Fitting a helical minibinder to a bacterial split barrel

An exposed protein sheet poses a chemical problem: a binder has to shield its oily side chains from water without stranding the polar groups between them. On this target, the FMN-binding split barrel domain of a bacterial general stress protein, the site mixed aromatic and aliphatic residues with serines and glutamines, and was bordered by a leucine-bearing loop and a helical tryptophan.

Target sequence: MMQLTLASLAEKMKDIDFAMLSTHADDGQIGARPMSNNRDVAYGGDSYYFTTEDTLMVKDIERDPRVGLSFQGRTGLLKQNPLFIAVEGRADLIRDRDAFEAHWNSDLQGWFEEGPDTPGLVMIRVHAERAHVWDGENEAEMELG

Starting binder, 75 residues: SMTPKEEFFWLALGYLYYGIPWAEKFNKDLAEAYYKEFVDTFLKLPKHLQKEAMEQVEEKGDNPELIRRLKKAVQ

Predicted complex (target, then binder):
């Protein structure tokens, strides 16, 4: 039986470039889209993503802050990393300029040419409440808050 | 030759592709969201990359529903 701690969860999330963010859409459906993870920051229970005010995900989160994140292990020629992590969490919409600077990284320049001063910029913080891990035949879950 | 945005979309297609089976295990609405996002992401690519992605999905052949959706989207 696998023991799951924040440290071991963070290790499993290391090098995962994408998360799927799922939100409650307007019509009772689920919206989901890939979000880029900051590869330089170890996972500590919060995930941070940048977007703009005019996106459906911001509208969804304003209506209902309950969100899902899913993380997949790297796929390769042999498809030998059967790692899947499901996170249940709550999203906050952050519009504070100092917070943008605190979480900014150079990879974002191609998406947001004006940097942290981009008009309509919004940062999404997802606070994980529960994580569920499938790692091969092993399965575990934990509460984070 | 890919721009950084094109590279992101290209890698995201791979992530979505392998994510669909996981989403289907959880529920149909999540799987539908993954299918729709795959198609939307695919359409953001320039035509030569759309062609390459379609060829790779067809070569794998293990998701005929995705192939059907992609062919409909490019009509």
């Amino acid at each position: 039986m696998m023991q799951l701690t924040l440290a071991s969860l963070a290790e499993k999330m290391k090098d995962i470039d994408f998360a799927m963010l799922s939100t409650h859409a307007d019509d009772g459906q689920i919206g989901a889209r890939p979000m880029s993870n900051n590869r330089d920051v170890a996972y500590g229970g919060d995930s941070y993503y940048f977007t703009t005010e005019d996106t459906l995900m911001v509208k969804d989160i304003e209506r209902d802050p309950r969100v899902g994140l899913s993380f997949q292990g790297r796929t390769g020629l042999l498809k030998q990393n059967p790692l899947f992590i499901a996170v249940e969490g709550r999203a906050d919409l952050i519009r504070d300029r100092d917070a943008f600077e605190a979480h900014w990284n150079s990879d974002l320049q191609g998406w947001f040419e004006e940097g942290p001063d981009t008009p309509g910029l919004v940062m999404i913080r997802v606070h994980a409440e529960r994580a569920h891990v499938w790692d091969g035949e092993n399965e575990a879950e934990m509460e984070l808050g | 030759s890919m721009t950084p945005k094109e590279e992101f979309f290209w890698l995201a297609l791979g992530y979505l592709y392998y994510g669909i089976p996981w989403a289907e295990k959880f529920n149909k609405d999540l799987a539908e969201a993954y299918y729709k996002e795959f198609v939307d992401t695919f359409l953001k690519l320039p035509k030569h990359l759309q062609k390459e992605a379609m060829e790779q999905v067809e070569e794998k052949g293990d998701n005929p529903e995705l192939i059907r959706r992609l062919k409909k989207a490019v009509q």

All structures and binding effects described here were computed, and none was measured in an experiment.

In the starting model, the binder's first helix lay across target residues W111, F18, P34 and M20 and reached toward F84 and W134. Its second helix covered the target strand from I30 to P34. A script chose replacements in the binder, making each mutant from the running best, initially the starting design.

K5A+E37G came out far behind in the prediction. Binder K5 had rested against target W111, and binder E37 against target R33 and P34. Both replacements removed long side chains, and glycine also tends to loosen a helix. The mutant could not be placed reliably on the target, so these were only possible causes.

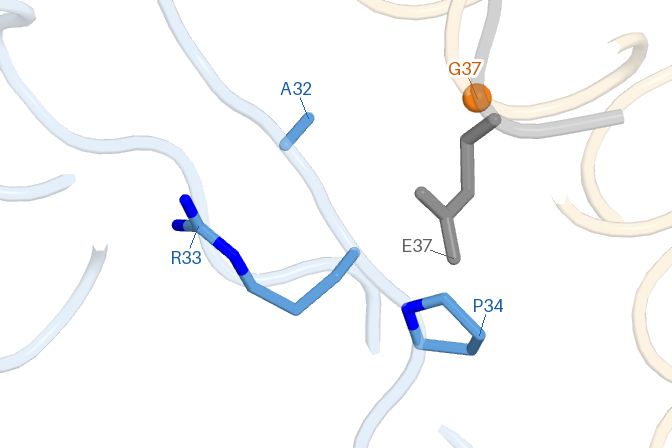
E37G beside target A32, R33 and P34, with the old side chain gray, the new one orange and target residues blue, as in all close-ups. Only one of the repeated predictions is pictured each time, with dashes for its possible hydrogen bonds; the text follows the consensus of the predictions, so the two can differ.

With G19D+L30N, the modelled interface deteriorated sharply. Binder G19 had only grazed target Q72, while binder L30 lay against target I30. No dependable binding arrangement emerged. Aspartate brought charge where there had been no side chain, and asparagine was probably a poor partner for isoleucine.

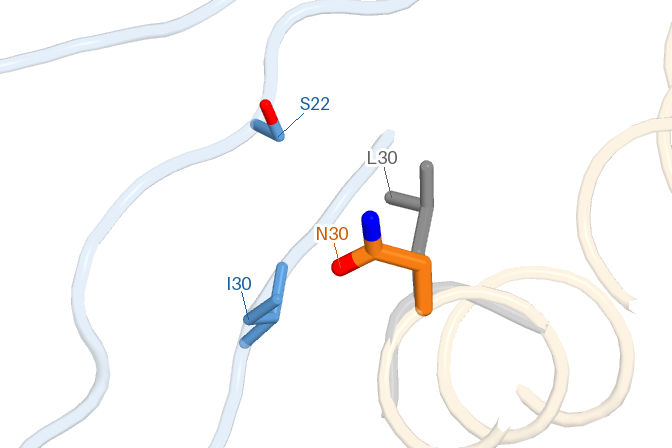
L30N near target S22 and I30, with the mutant overlaid on the earlier design's pose.

K5Y+Y18L fell behind in the prediction, though less steeply. The binder's Y18 had met loop residues T75 and K79 of the target, and leucine offered less reach and no hydroxyl. Tyrosine at binder position 5 might have stacked with target W111, but the placement was too uncertain to tell.

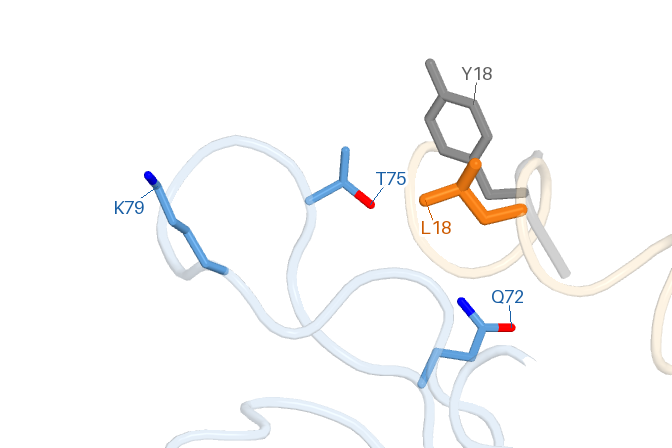
Y18L near target Q72, T75 and K79.

The prediction put F9N+E37D far behind. Binder F9 had been an aromatic partner for target W111, a role asparagine could hardly fill. Aspartate kept the charge of binder E37 but shortened its reach toward target R33 and P34. Either might explain why the model found no convincing complex.

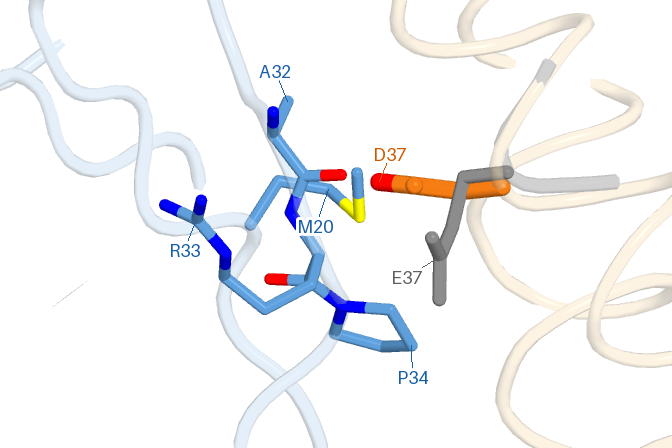
E37D near target M20, A32, R33 and P34, superimposed on the earlier design's pose.

For K5V+F26Y, the modelled interface deteriorated badly. Valine put a short, branched group where binder K5 had met target W111, and tyrosine added a hydroxyl to the ring touching target W134. With the binder's position unresolved, the contacts did not explain so large a loss.

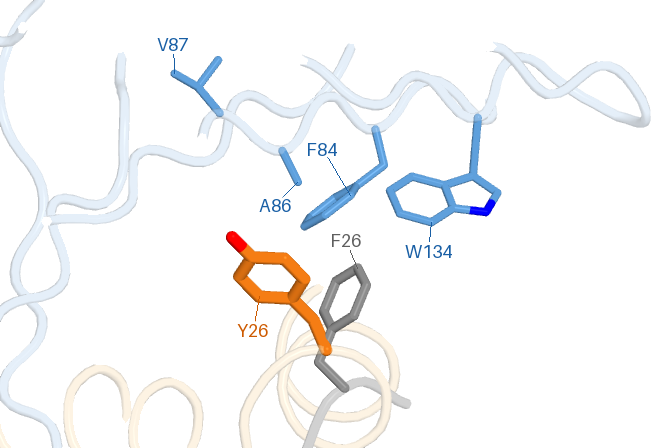
F26Y near target F84, A86, V87 and W134, laid onto the earlier design's pose.

A12I+W22E also finished far behind in the prediction, without a trustworthy placement. Binder A12 had sat against target P34, perhaps with little room for isoleucine. Binder W22 had joined target F84 and W134 in an aromatic cluster, where a carboxylate would be expected to pay heavily for shedding water.

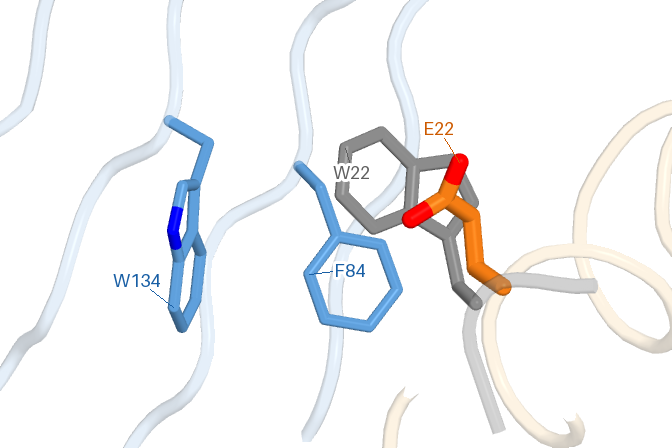
W22E near target F84 and W134, overlaid on the earlier design's pose.

L30V+A33S brought a large deterioration of the modelled interface. Both original binder residues had touched target I30. Valine shortened one partner and serine made the other polar, and both favor helices less than the residues they replaced. The complex was again too uncertain to show what mattered.

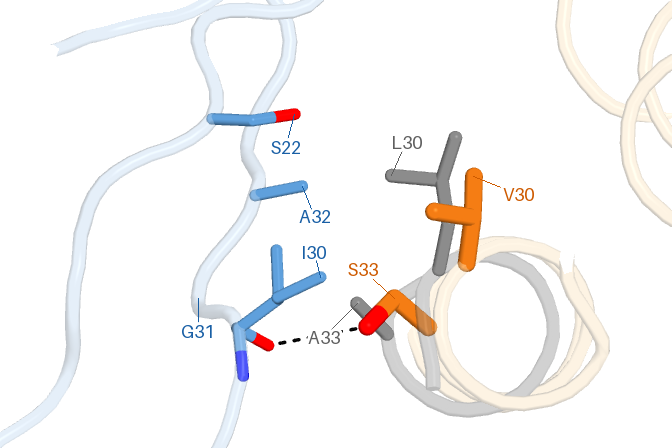
A33S and L30V beside target S22, I30, G31 and A32.

L16I+K36R came out far ahead in the prediction. Binder L16 had touched target M20, and isoleucine kept that contact while adding target P34. Binder K36 had only brushed target Q29, whereas arginine hydrogen-bonded to it, plausibly helped by its longer reach. Binder F8 lost contact with target S36. Neither replacement could take sole credit, and both were carried forward in the new running best.

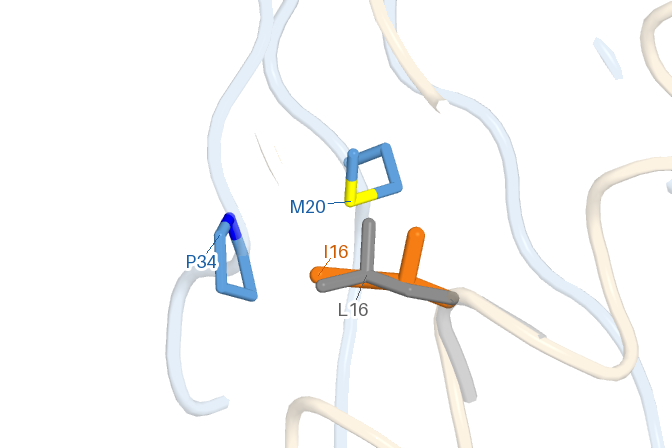
L16I beside target M20 and P34.

D29L+A33D dropped far behind that design in the prediction and yielded no reliable complex. Both binder positions had bordered target I30. Leucine looked chemically compatible with it, but aspartate placed a charge against it. As with serine earlier, a polar residue at binder position 33 may have spoiled a nonpolar fit.

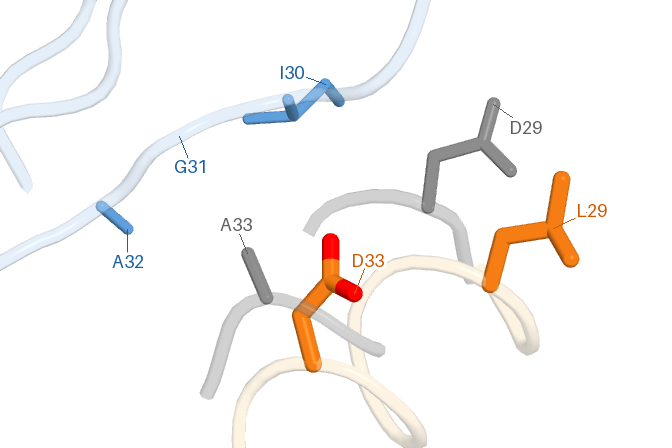
A33D and D29L beside target I30, G31 and A32.

The A12Y+W22L mutant suffered a steep decline in its modelled interface. In the running best, binder A12 nestled against target F18 and P34, while binder W22 touched target P82, F84 and W134. Tyrosine may have crowded the first spot and leucine underfilled the second, though no credible placement was available to check.

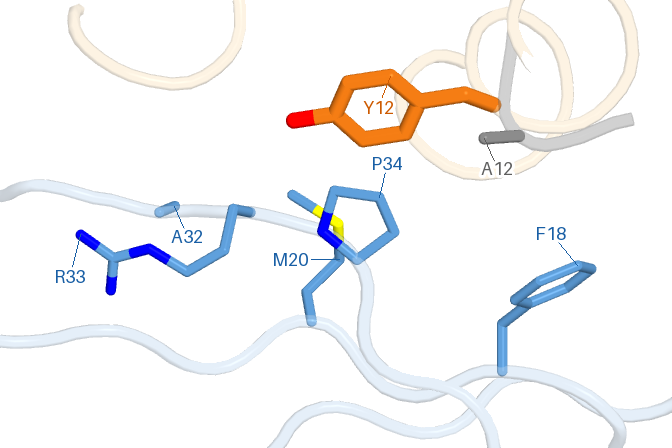
A12Y among target F18, M20, A32, R33 and P34.

Y15N+F26V came out clearly ahead in the prediction. Binder Y15 had touched target F18, A19, M20 and Q72, with hydrogen bonds to the backbone of F18 and Q72. Asparagine retained just the F18 contact and a bond from its own backbone to Q72. Binder F26 had met target F84, A86 and W134, but valine made no lasting contact.

These losses did not explain the gain. Elsewhere, binder F8 gained contacts with target P34, M35 and S36, while binder I16 left target P34, so removing the rings may have let the helix settle differently. This mutant became the running best.

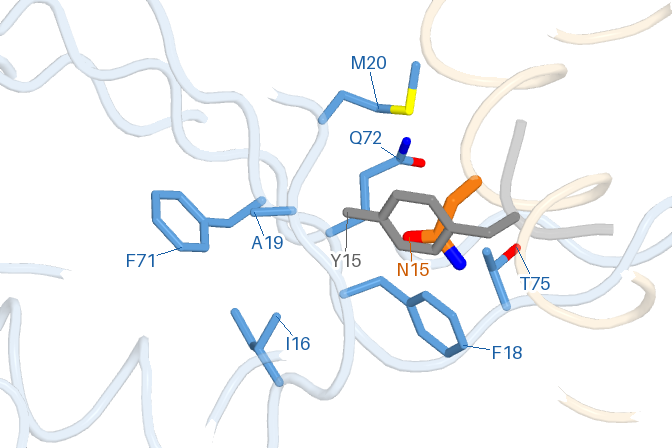
Y15N among target I16, F18, A19, M20, F71, Q72 and T75.

With L13I+E37D, the prediction fell far behind, and the binder's placement became uncertain. Binder L13 had touched target L77, a fit that isoleucine's different branching might disturb. Binder E37 had lain along target A32, R33 and P34. Another loss involving aspartate suggested that charge alone was insufficient there.

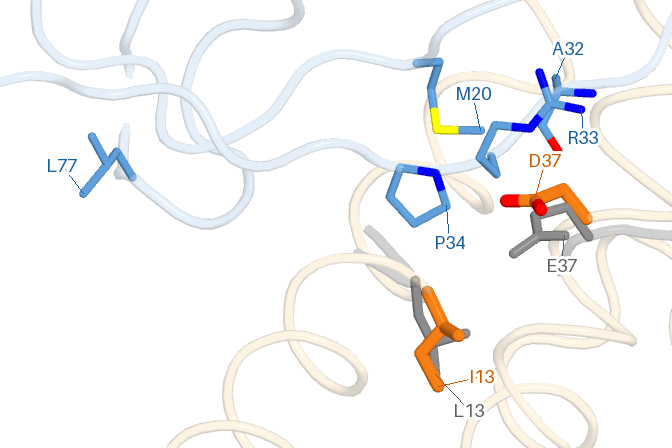
E37D and L13I with target M20, A32, R33, P34 and L77.

I16L+V26Q made the modelled interface deteriorate greatly. The restored leucine touched target M20 just as isoleucine had, and glutamine merely skimmed target W134, where valine had made no lasting contact. Farther away, binder A33 lost target G31 and binder V57 lost target L77. The result was consistent with a preference for isoleucine, but the glutamine could equally have been responsible.

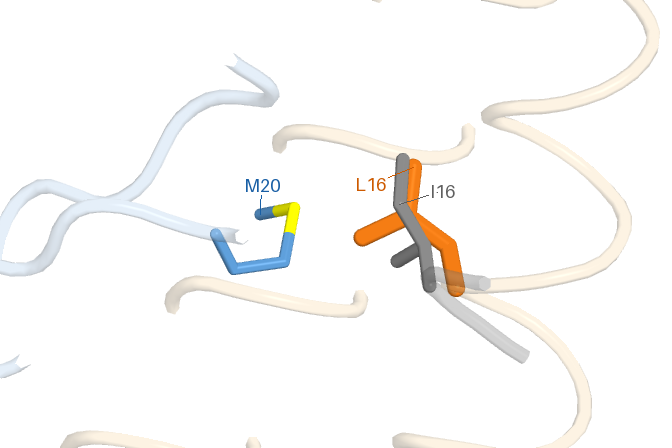
I16L beside target M20.

G19H+Y34F came out about level in the prediction. Binder G19 had scarcely reached target Q72 and F84, while histidine touched both, plus M20, S70 and F71, and hydrogen-bonded to S70. Phenylalanine kept binder Y34's contacts with target M20 and A32 but gave up its bond to that same serine, so histidine may have compensated. Binder N15 lost its backbone bond to target Q72. The running best stayed unchanged.

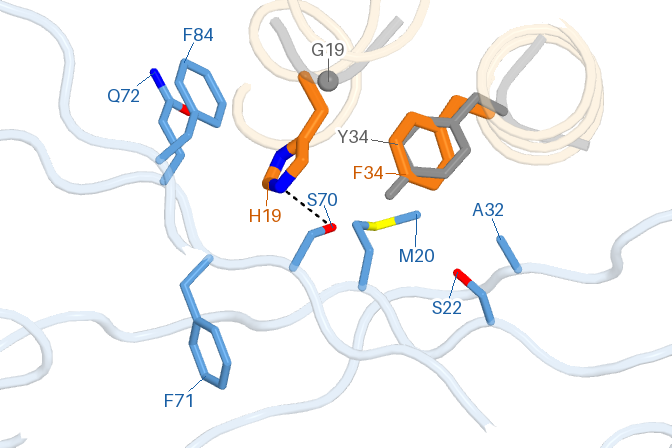
G19H and Y34F among target M20, S22, A32, S70, F71, Q72 and F84.

G19H+K60Y came out behind in the prediction. Histidine made the same new contacts, and binder N15 again lost its bond to target Q72. In the binder's third helix, K60 had leaned on target L78, but tyrosine made no steady contact, and binder Y17 parted from target L77. A looser hold on that loop may have contributed.

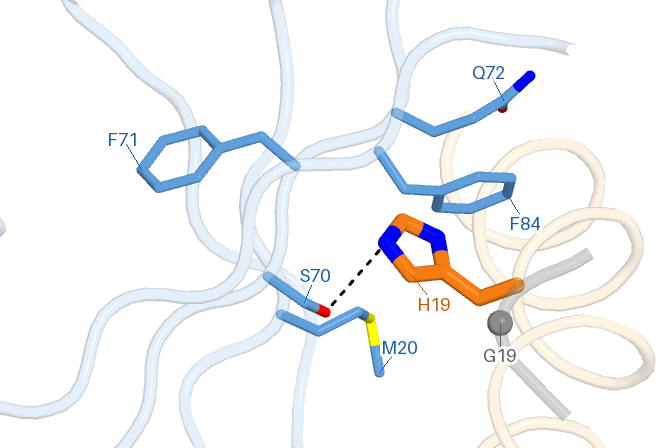
G19H among target M20, S70, F71, Q72 and F84.

Under N15S+G19H, the modelled interface deteriorated severely. Histidine still bonded to target S70, but serine only grazed target F18 and lacked asparagine's backbone bond to target Q72. Binder A12 also lost target F18, and binder F8 lost target M35 and S36. Serine may have been too small to keep the helix seated.

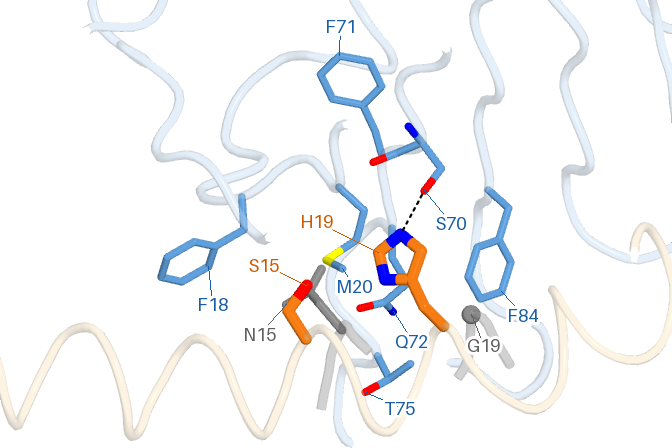
G19H and N15S among target F18, M20, S70, F71, Q72, T75 and F84.

N15S+Y34F likewise landed far behind in the prediction. Serine made only glancing contact with target F18, Q72 and T75. Phenylalanine still covered target M20 and A32, but could not bond to target S70. Since G19H and Y34F together had been tolerated, the serine shared by these two losses was the likelier cause.

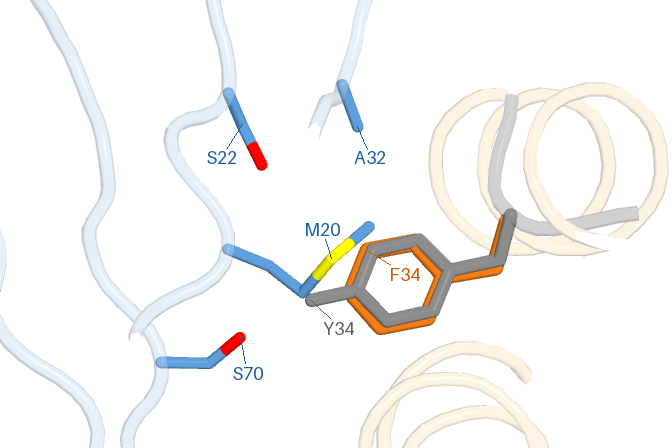
Y34F beside target M20, S22, A32 and S70.

K5R+Y34Q produced a large deterioration of the modelled interface, with no reliable placement. Arginine preserved the charge of binder K5 beside target W111. Glutamine could in principle hydrogen-bond as binder Y34 had, but lacked the ring that covered target M20 and A32, which may have mattered more.

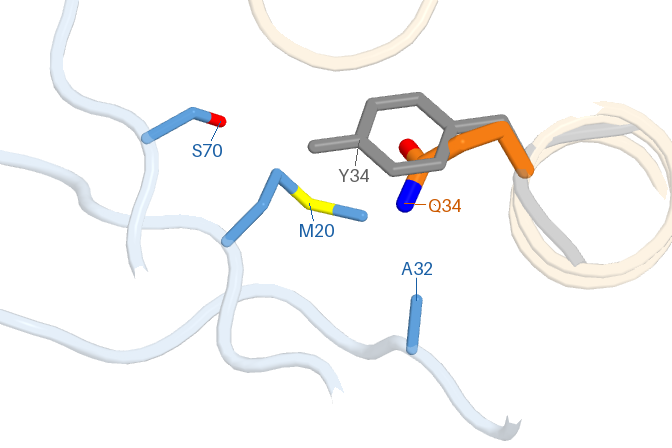
Y34Q near target M20, A32 and S70, superimposed on the earlier design's pose.

The best design overall carried Y15N+L16I+F26V+K36R. It came out far ahead of the start in the prediction, with a confidently modelled interface.

Final binder: SMTPKEEFFWLALGNIYYGIPWAEKVNKDLAEAYYREFVDTFLKLPKHLQKEAMEQVEEKGDNPELIRRLKKAVQ

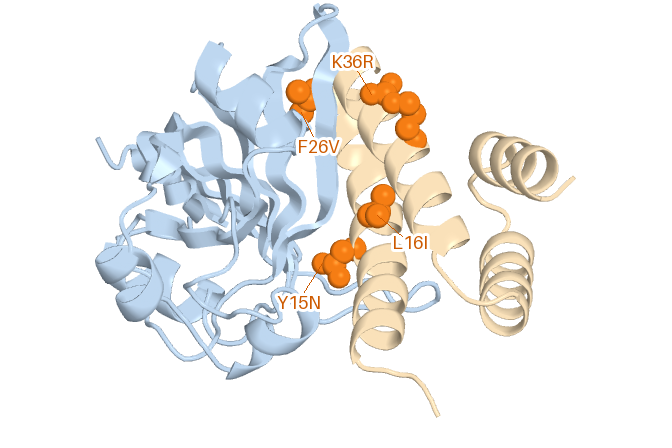
The final complex, with the target pale blue, the binder pale orange and side chains that differ from the start as orange spheres.

For this target, the predictions favored a broad nonpolar face with a few well-placed hydrogen bonds, although the paired replacements left individual preferences tentative. On the binder's first helix, that meant K5, F8 and F9 against target W111, a small A12 against target F18 and P34, I16 on target M20, and a large aromatic W22 beside target F84 and W134. Asparagine at binder position 15 and valine at 26 together did better than the original rings.

On the second helix, the models favored nonpolar L30 and A33 around target I30, a ring at position 34 over target M20 and A32, R36 bonding to target Q29 and the backbone of I30, and the full length of E37 along target R33 and P34. Binder L13, Y17, F38, Q56, V57 and K60 held the target's L77 and L78, while binder Y18 bonded to that loop's backbone.

The predictions argued against bulk at binder position 12, serine at 15, smaller side chains at 22 and 37, polar ones at 30 and 33, and every replacement tried for K5. Nor did they reward contact for its own sake: histidine at binder position 19 touched much more of the target than glycine, yet no mutant carrying it came out ahead.